# Fitting a minibinder to a BrnT family toxin

The surface this binder covers is a patch of beta sheet, rich in aromatic and aliphatic side chains, with a helix on one side and polar loops on the other. It belongs to a BrnT family toxin from Verrucomicrobiales, and the binder is a helical protein of 90 residues. All structures and outcomes here are computed predictions, not laboratory measurements.

Target sequence: MEFDWLDASFDLSNITPKEIEESFEDPFAVRLLPDGEYAENNTRFFCLGRSVSNRSIFSLFWTDGKLYRVIVSREMTEEEQGLYERLKAQAV

Starting binder: SKEAVKRIADYIKEGAKAFEKGDYKKSREKLKKAQKEVAKEFGPDSKNHIYKLLINAIALTEVIEEDPKSEDIKADKNQLKYIYSKLLKQ

Predicted starting complex, target first:
């Protein structure tokens, strides 16, 4: 998984690139990946994952399957955290 | 319940109308209301595809509103339009 941080368009001083990359490597990360109906260039996907320091991060991103470009990251909302926790509980 | 399903559908329809008018804030507000109703009625889980579509749609309204001059703005709007079409078919 390779990230492209060049020309990132959002503030990276609060949630850092390292924390975001960690959240994508979370074994319990929740992702909406492209289906065949809309896997077009610039399709947006989301990732709900936790960093090593246990920070709950929502990211909106693009990928071609090899390179990942994060469009925006922020802390999860209450609803997003609920989805993450429920799916994690089902996986155990 | 049948009443909760109708409220969800109405919120989605209202959000879609707001989106068509370019009111992305109102579109997002209606999508969030739909999301809360879905969570109450069905719970958040991976088998509830509509809940994941709502998360993605909400994020797209945020991106479109935050950066209206983005080079990707047309693609973001088209994806949101596609997601609304899927939500309205549910």

In the starting model, the binder's third helix lies across the target's Phe46, Phe58 and Leu60, while its fourth meets the loop carrying Glu37, Tyr38 and Arg44. Each mutant is compared with the parent sequence, meaning the best design up to that point.

## The third helix and the target's sheet

Where isoleucine 55 is changed to leucine, this binder's predicted affinity slips. The binder's Ile55 rests against the target's Phe46, Phe58 and Glu80, and with leucine the model cannot place the binder reliably. The two side chains are equally large and greasy but branch at different carbons, so shape probably matters here.

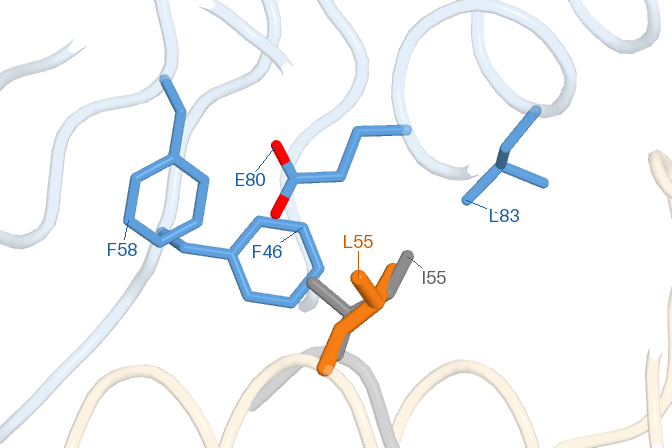
Isoleucine 55 to leucine beside Phe46, Phe58, Glu80 and Leu83, with the old side chain gray, the new one orange and the target's residues blue. These views use one predicted model apiece and draw its polar contacts as dashes; the text counts only contacts that most of the models share.

What changing glutamate 62 to leucine does, basically, is sharply reduce predicted binding. The binder's Glu62 forms a salt bridge with the target's Arg74. Leucine has no charge to offer that arginine, a likely reason the mutant finds no dependable docking position.

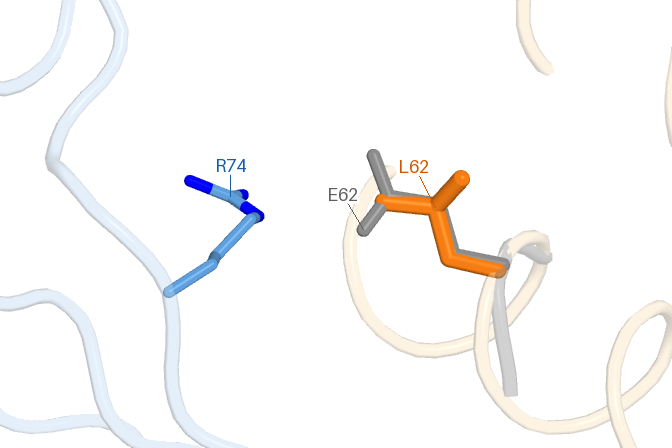
Glutamate 62 to leucine, overlaid on the parent's pose, near the target's Arg74.

Introducing the substitution of isoleucine 55 to glutamate greatly lowers the binder's computed affinity for the target. No trustworthy complex emerges. In the parent's arrangement, the new carboxylate would sit against the target's two phenylalanines and near its Glu80, presumably paying for both lost water and charge repulsion.

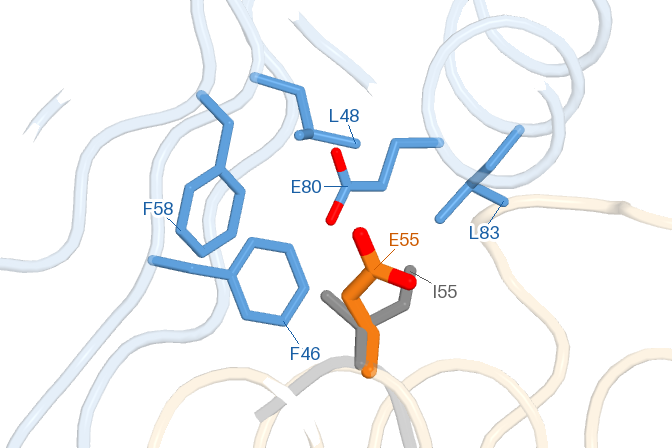
Isoleucine 55 to glutamate, overlaid on the parent's pose, among the target's Phe46, Leu48, Phe58, Glu80 and Leu83.

Introduce lysine 36 to glutamate together with isoleucine 55 to threonine, and what you get is a decline in predicted binding. The binder's Lys36, on its second helix, only grazes the target's Glu79, and an acid there could repel it. Threonine keeps isoleucine's branching but is smaller and more polar. The docking becomes uncertain, and either substitution could be responsible.

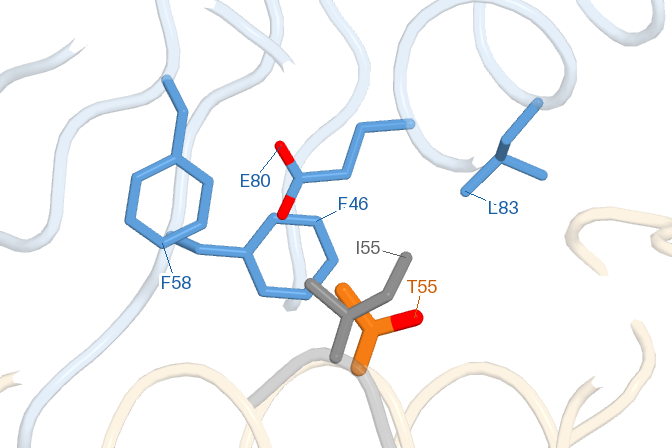
Isoleucine 55 to threonine beside the target's Phe46, Phe58, Glu80 and Leu83.

With the change of glutamate 62 to isoleucine in place, modelled binding falls. Again a hydrocarbon replaces the partner of the target's Arg74, and the binder's placement is unresolved. The contacts do not explain why the penalty is smaller than with leucine.

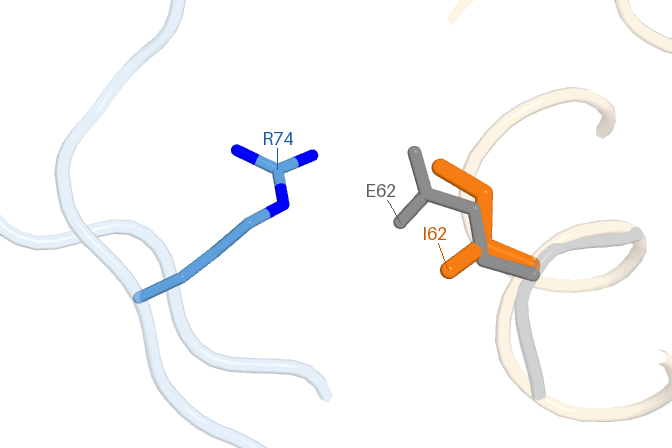
Glutamate 62 to isoleucine, overlaid on the parent's pose, with the target's Arg74.

Where lysine 52 becomes leucine, predicted affinity drops steeply. The binder's Lys52 leans on the target's Phe46, which might seem to invite a hydrophobic replacement, yet the mutant has no convincing bound structure. Perhaps lysine's flexible chain can touch the ring while leaving its charge in water, a fit that branched leucine cannot copy.

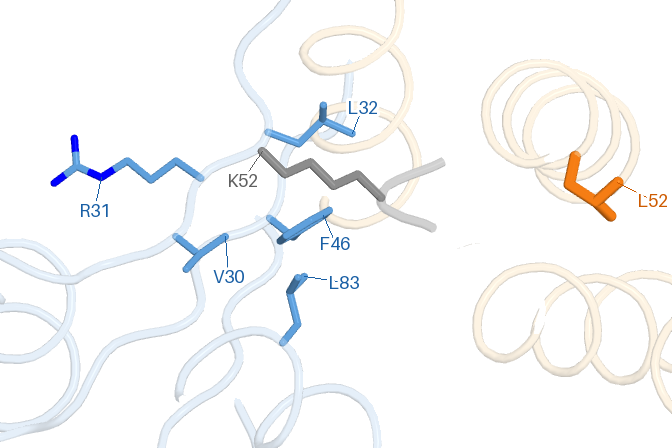
Lysine 52 to leucine, overlaid on the parent's pose, near the target's Val30, Arg31, Leu32 and Phe46.

What pairing lysine 52 to tyrosine with isoleucine 55 to alanine does is reduce expected binding. Both original residues touch the target's Phe46. The mutant puts a rigid ring at one position and trims the other to a methyl group, and the model loses its certainty about the complex. The two effects cannot be separated.

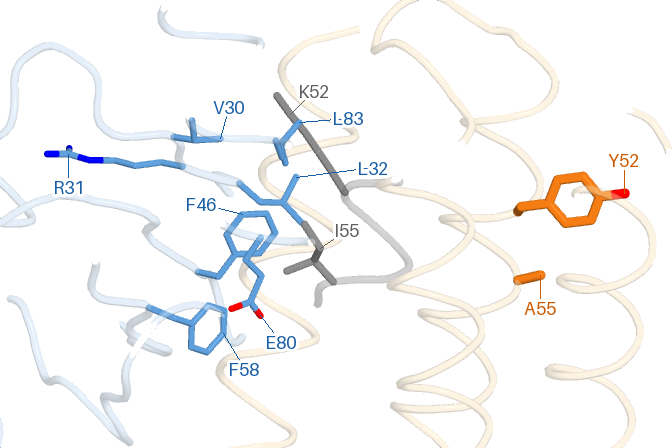
Lysine 52 to tyrosine and isoleucine 55 to alanine, overlaid on the parent's pose, near the target's Leu32, Phe46, Phe58 and Leu83.

Changing alanine 59 to leucine lowers the binder's predicted affinity for the target. The methyl group of the binder's Ala59 already reaches the target's Phe58 and Leu60. Three more carbons probably crowd this close approach of helix and sheet, which would explain why no clear binding mode appears.

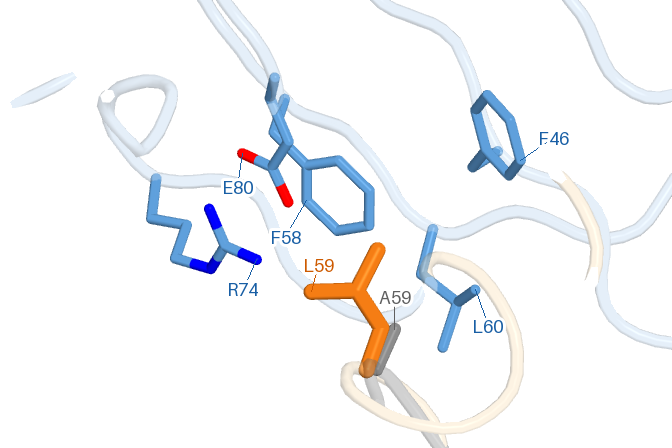
Alanine 59 to leucine, overlaid on the parent's pose, beside the target's Phe46, Phe58 and Leu60.

Change glutamate 62 to arginine and you get a large decline in computed binding. The salt bridge to the target's Arg74 would give way to two positive charges side by side. Repulsion plausibly adds to the loss of the pair, and the docking is again unreliable.

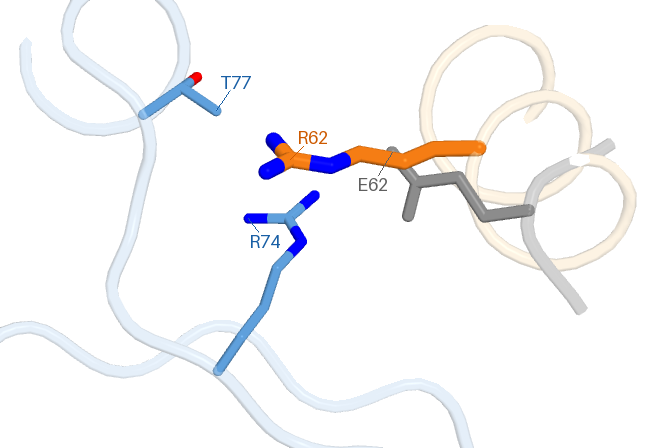
Glutamate 62 to arginine near the target's Arg74 and Thr77.

With isoleucine 55 shortened to valine, predicted binding falls. Valine lacks just one carbon, yet the model cannot settle on a complex. Taken with leucine, this suggests that contact with the target's Phe46 and Phe58 depends on both isoleucine's length and its branching. The starting design is still the parent sequence.

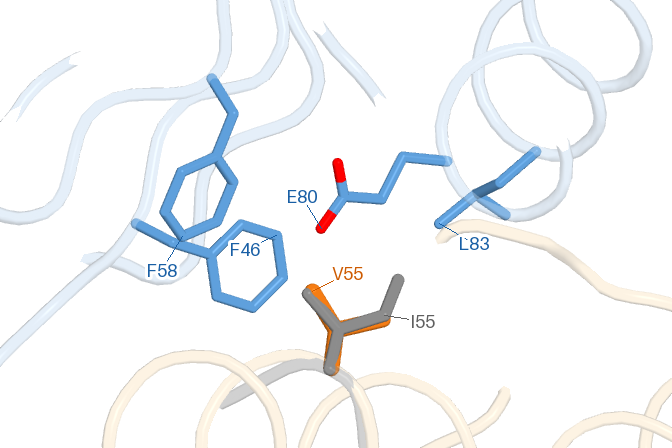
Isoleucine 55 to valine beside the target's Phe46, Phe58, Glu80 and Leu83.

## The flanking loops and helices

Where serine 46 to glutamate is combined with tyrosine 82 to tryptophan, predicted affinity climbs steeply. The binder's Ser46, in a loop, touches the target's Leu87, whereas glutamate makes no lasting contact. On the fourth helix, Tyr82 lies against the target's Glu37 and Tyr38 and hydrogen bonds to Glu37. Tryptophan gives up that bond but keeps both neighbors and extends to Asn41 and Asn42.

Nearby, the binder's Leu53 now meets the target's Tyr38, and its Gln79 trades side-chain contact with Thr43 for a hydrogen bond to Asn42. The broader ring is a plausible source of the gain, but neither substitution is tested alone. Both enter the parent sequence.

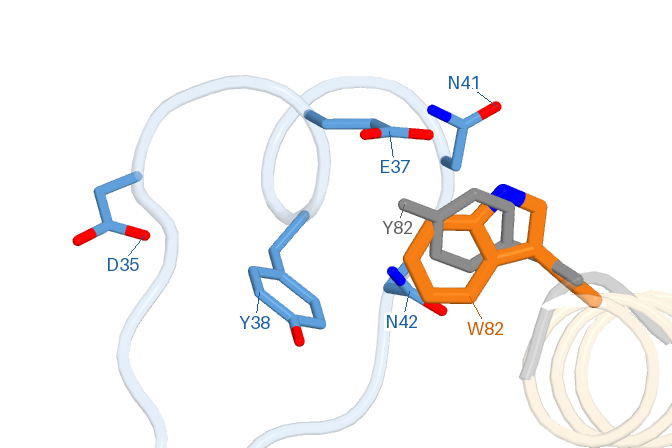
Tyrosine 82 to tryptophan against the target's Asp35, Glu37, Tyr38, Asn41 and Asn42.

What changing proline 44 to valine does is leave predicted binding about as it was. In the new parent, the binder's loop residue Pro44 touches Arg86, Leu87 and Gln90 on the target's helix. Valine touches Leu83 and Arg86 instead, apparently an even exchange, and proline stays.

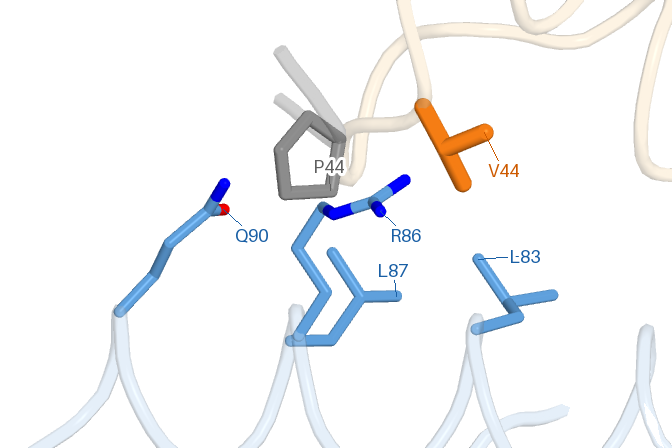
Proline 44 to valine beside the target's Leu83, Arg86, Leu87 and Gln90.

Replacing glutamate 62 with threonine greatly lowers the binder's expected affinity. Threonine is polar, but it is short and neutral, so it cannot form the salt bridge to the target's Arg74, and the complex becomes doubtful. Every replacement tried here removes the negative charge, which is probably what this position needs.

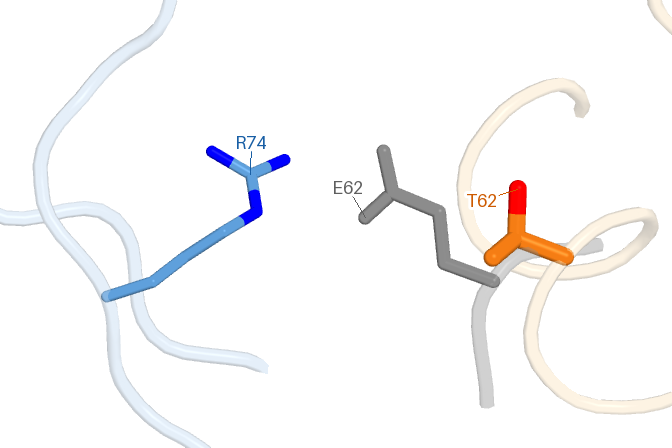
Glutamate 62 to threonine near the target's Arg74.

Introduce histidine 49 to tryptophan along with lysine 86 to arginine, and the result is a decline in predicted binding. The binder's His49, on the third helix, touches and hydrogen bonds to the target's Tyr38, while tryptophan holds no consistent contact. The binder's Arg86 keeps lysine's salt bridge to the target's Glu37. Losing the histidine looks the likelier cause, even though the binder's Asn56 and Gln79 pick up hydrogen bonds to Tyr38, but the pair leaves this unproven.

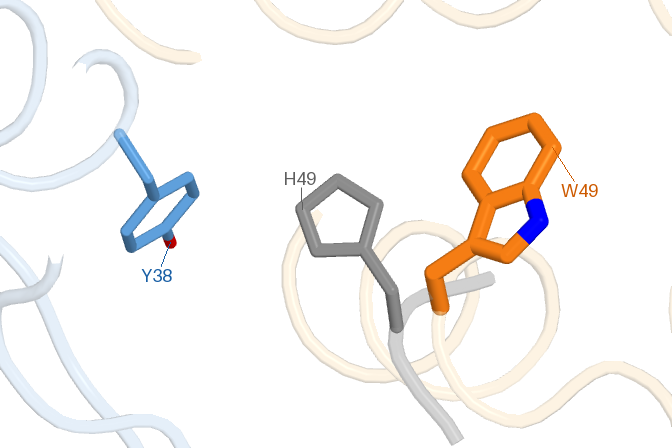
Histidine 49 to tryptophan near the target's Tyr38.

With phenylalanine 42 changed to leucine, modelled binding stays roughly level. The binder's Phe42, on the second helix, reaches the target only through a backbone hydrogen bond to Arg86. Leucine loses it, but small gains elsewhere, such as the binder's Val63 meeting the target's Ile71, may compensate. The parent sequence is unchanged.

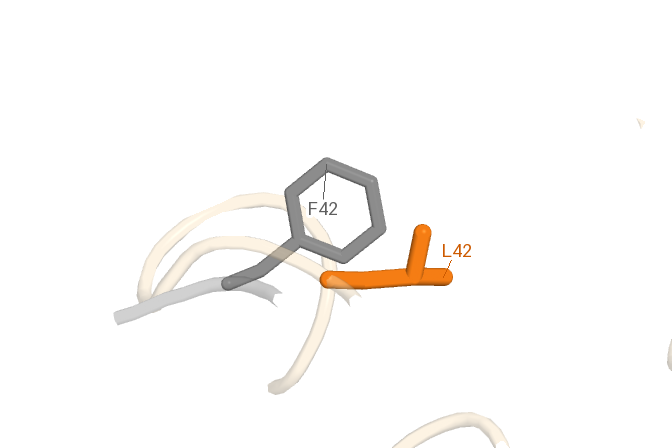
Phenylalanine 42 to leucine, with no target residue close enough to be drawn.

Where glutamine 79 is changed to lysine, predicted affinity plunges. The binder's Gln79, on the fourth helix, nestles against the target's Asn42 and Arg44, hydrogen bonding to Asn42 and to the backbone of Thr43 and Arg44. An amide can both donate and accept hydrogen bonds, whereas lysine only donates and brings a positive charge near Arg44. That mismatch may be why no credible complex forms.

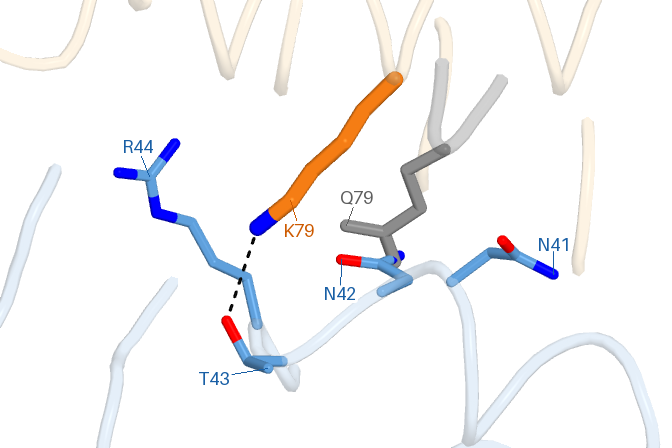
Glutamine 79 to lysine beside the target's Asn41, Asn42, Thr43 and Arg44.

What changing proline 44 to isoleucine does is boost predicted binding. Like valine, it exchanges the target's Leu87 and Gln90 for Leu83 and keeps Arg86, but it also makes a backbone hydrogen bond to Arg86. The binder's Ile55 shifts from the target's Phe58 toward Leu83. Since valine brings no gain, removing proline seems insufficient, and the extra carbon may seat the loop better. Ile44 joins the parent sequence.

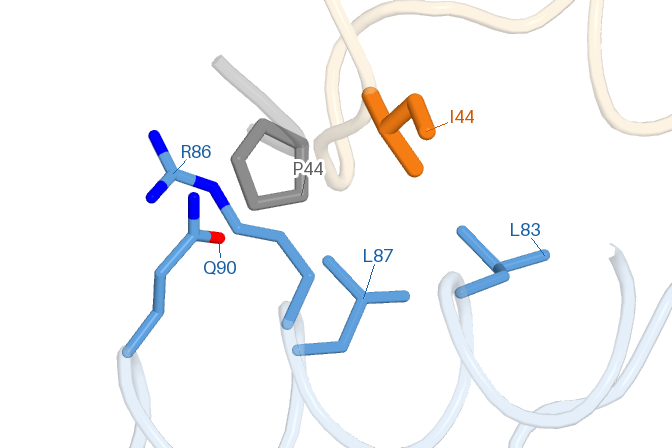
Proline 44 to isoleucine beside the target's Leu83, Arg86, Leu87 and Gln90.

## Around the target's Leu32 and Phe46

Introducing asparagine 56 to alanine raises the binder's computed affinity for the target. The binder's Asn56, on the third helix, sits against the target's Leu32 and Phe46 and hydrogen bonds to the backbone of Arg44. Alanine loses the bond but keeps both hydrophobic contacts. The binder's Lys52 moves from Phe46 to Leu32, its Ile55 also reaches Leu32, and its Leu60 gains Phe46, while a couple of contacts with the target's helix disappear. A small, nonpolar, helix-friendly residue probably lets these surfaces fit more snugly. Ala56 is kept.

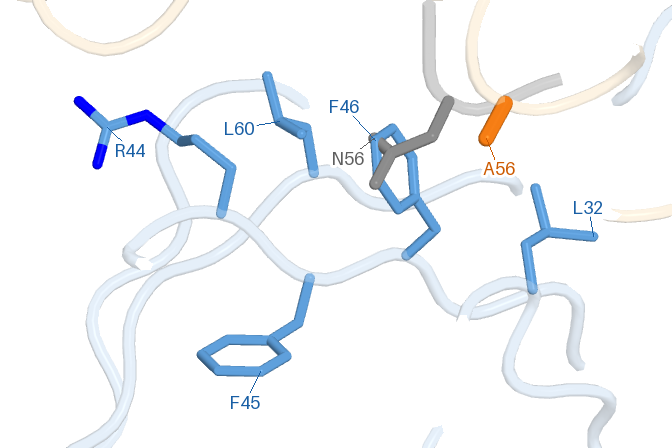
Asparagine 56 to alanine among the target's Leu32, Arg44, Phe45, Phe46 and Leu60.

## The whole interface

The best design overall carries proline 44 to isoleucine, serine 46 to glutamate, asparagine 56 to alanine and tyrosine 82 to tryptophan. It is predicted to bind far better than the start, and its interface is modelled with confidence.

Final binder: SKEAVKRIADYIKEGAKAFEKGDYKKSREKLKKAQKEVAKEFGIDEKNHIYKLLIAAIALTEVIEEDPKSEDIKADKNQLKWIYSKLLKQ

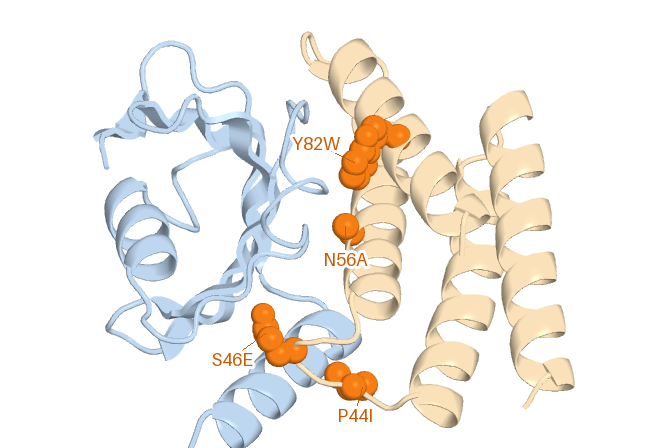
The whole final complex, with the target pale blue, the binder pale orange and the side chains that differ from the start as orange spheres.

The predictions favor a closely fitted hydrophobic center over the target's Leu32, Phe46, Phe58 and Leu60. On the binder, that means isoleucine at 55, small alanines at 56 and 59, and lysine rather than leucine at 52. The binder's Leu60 and Val63 extend this patch, though neither is varied.

Around that center, they favor matched polar partners: the binder's Glu62 for the target's Arg74, and its Gln79 for the loop from Asn42 to Arg44. The binder's Asp72 and Asp76, also untested, pair with the target's Arg44, and Asp72 with Arg69 too. At the edges, they favor the binder's Ile44 against the target's Arg86 and, as a pair with Glu46, its Trp82 against Tyr38 and Asn42. What they suggest avoiding in the binder is bulk at 59, reshaping or charging 55, removing the acid at 62, and putting positive charge beside the target's arginines.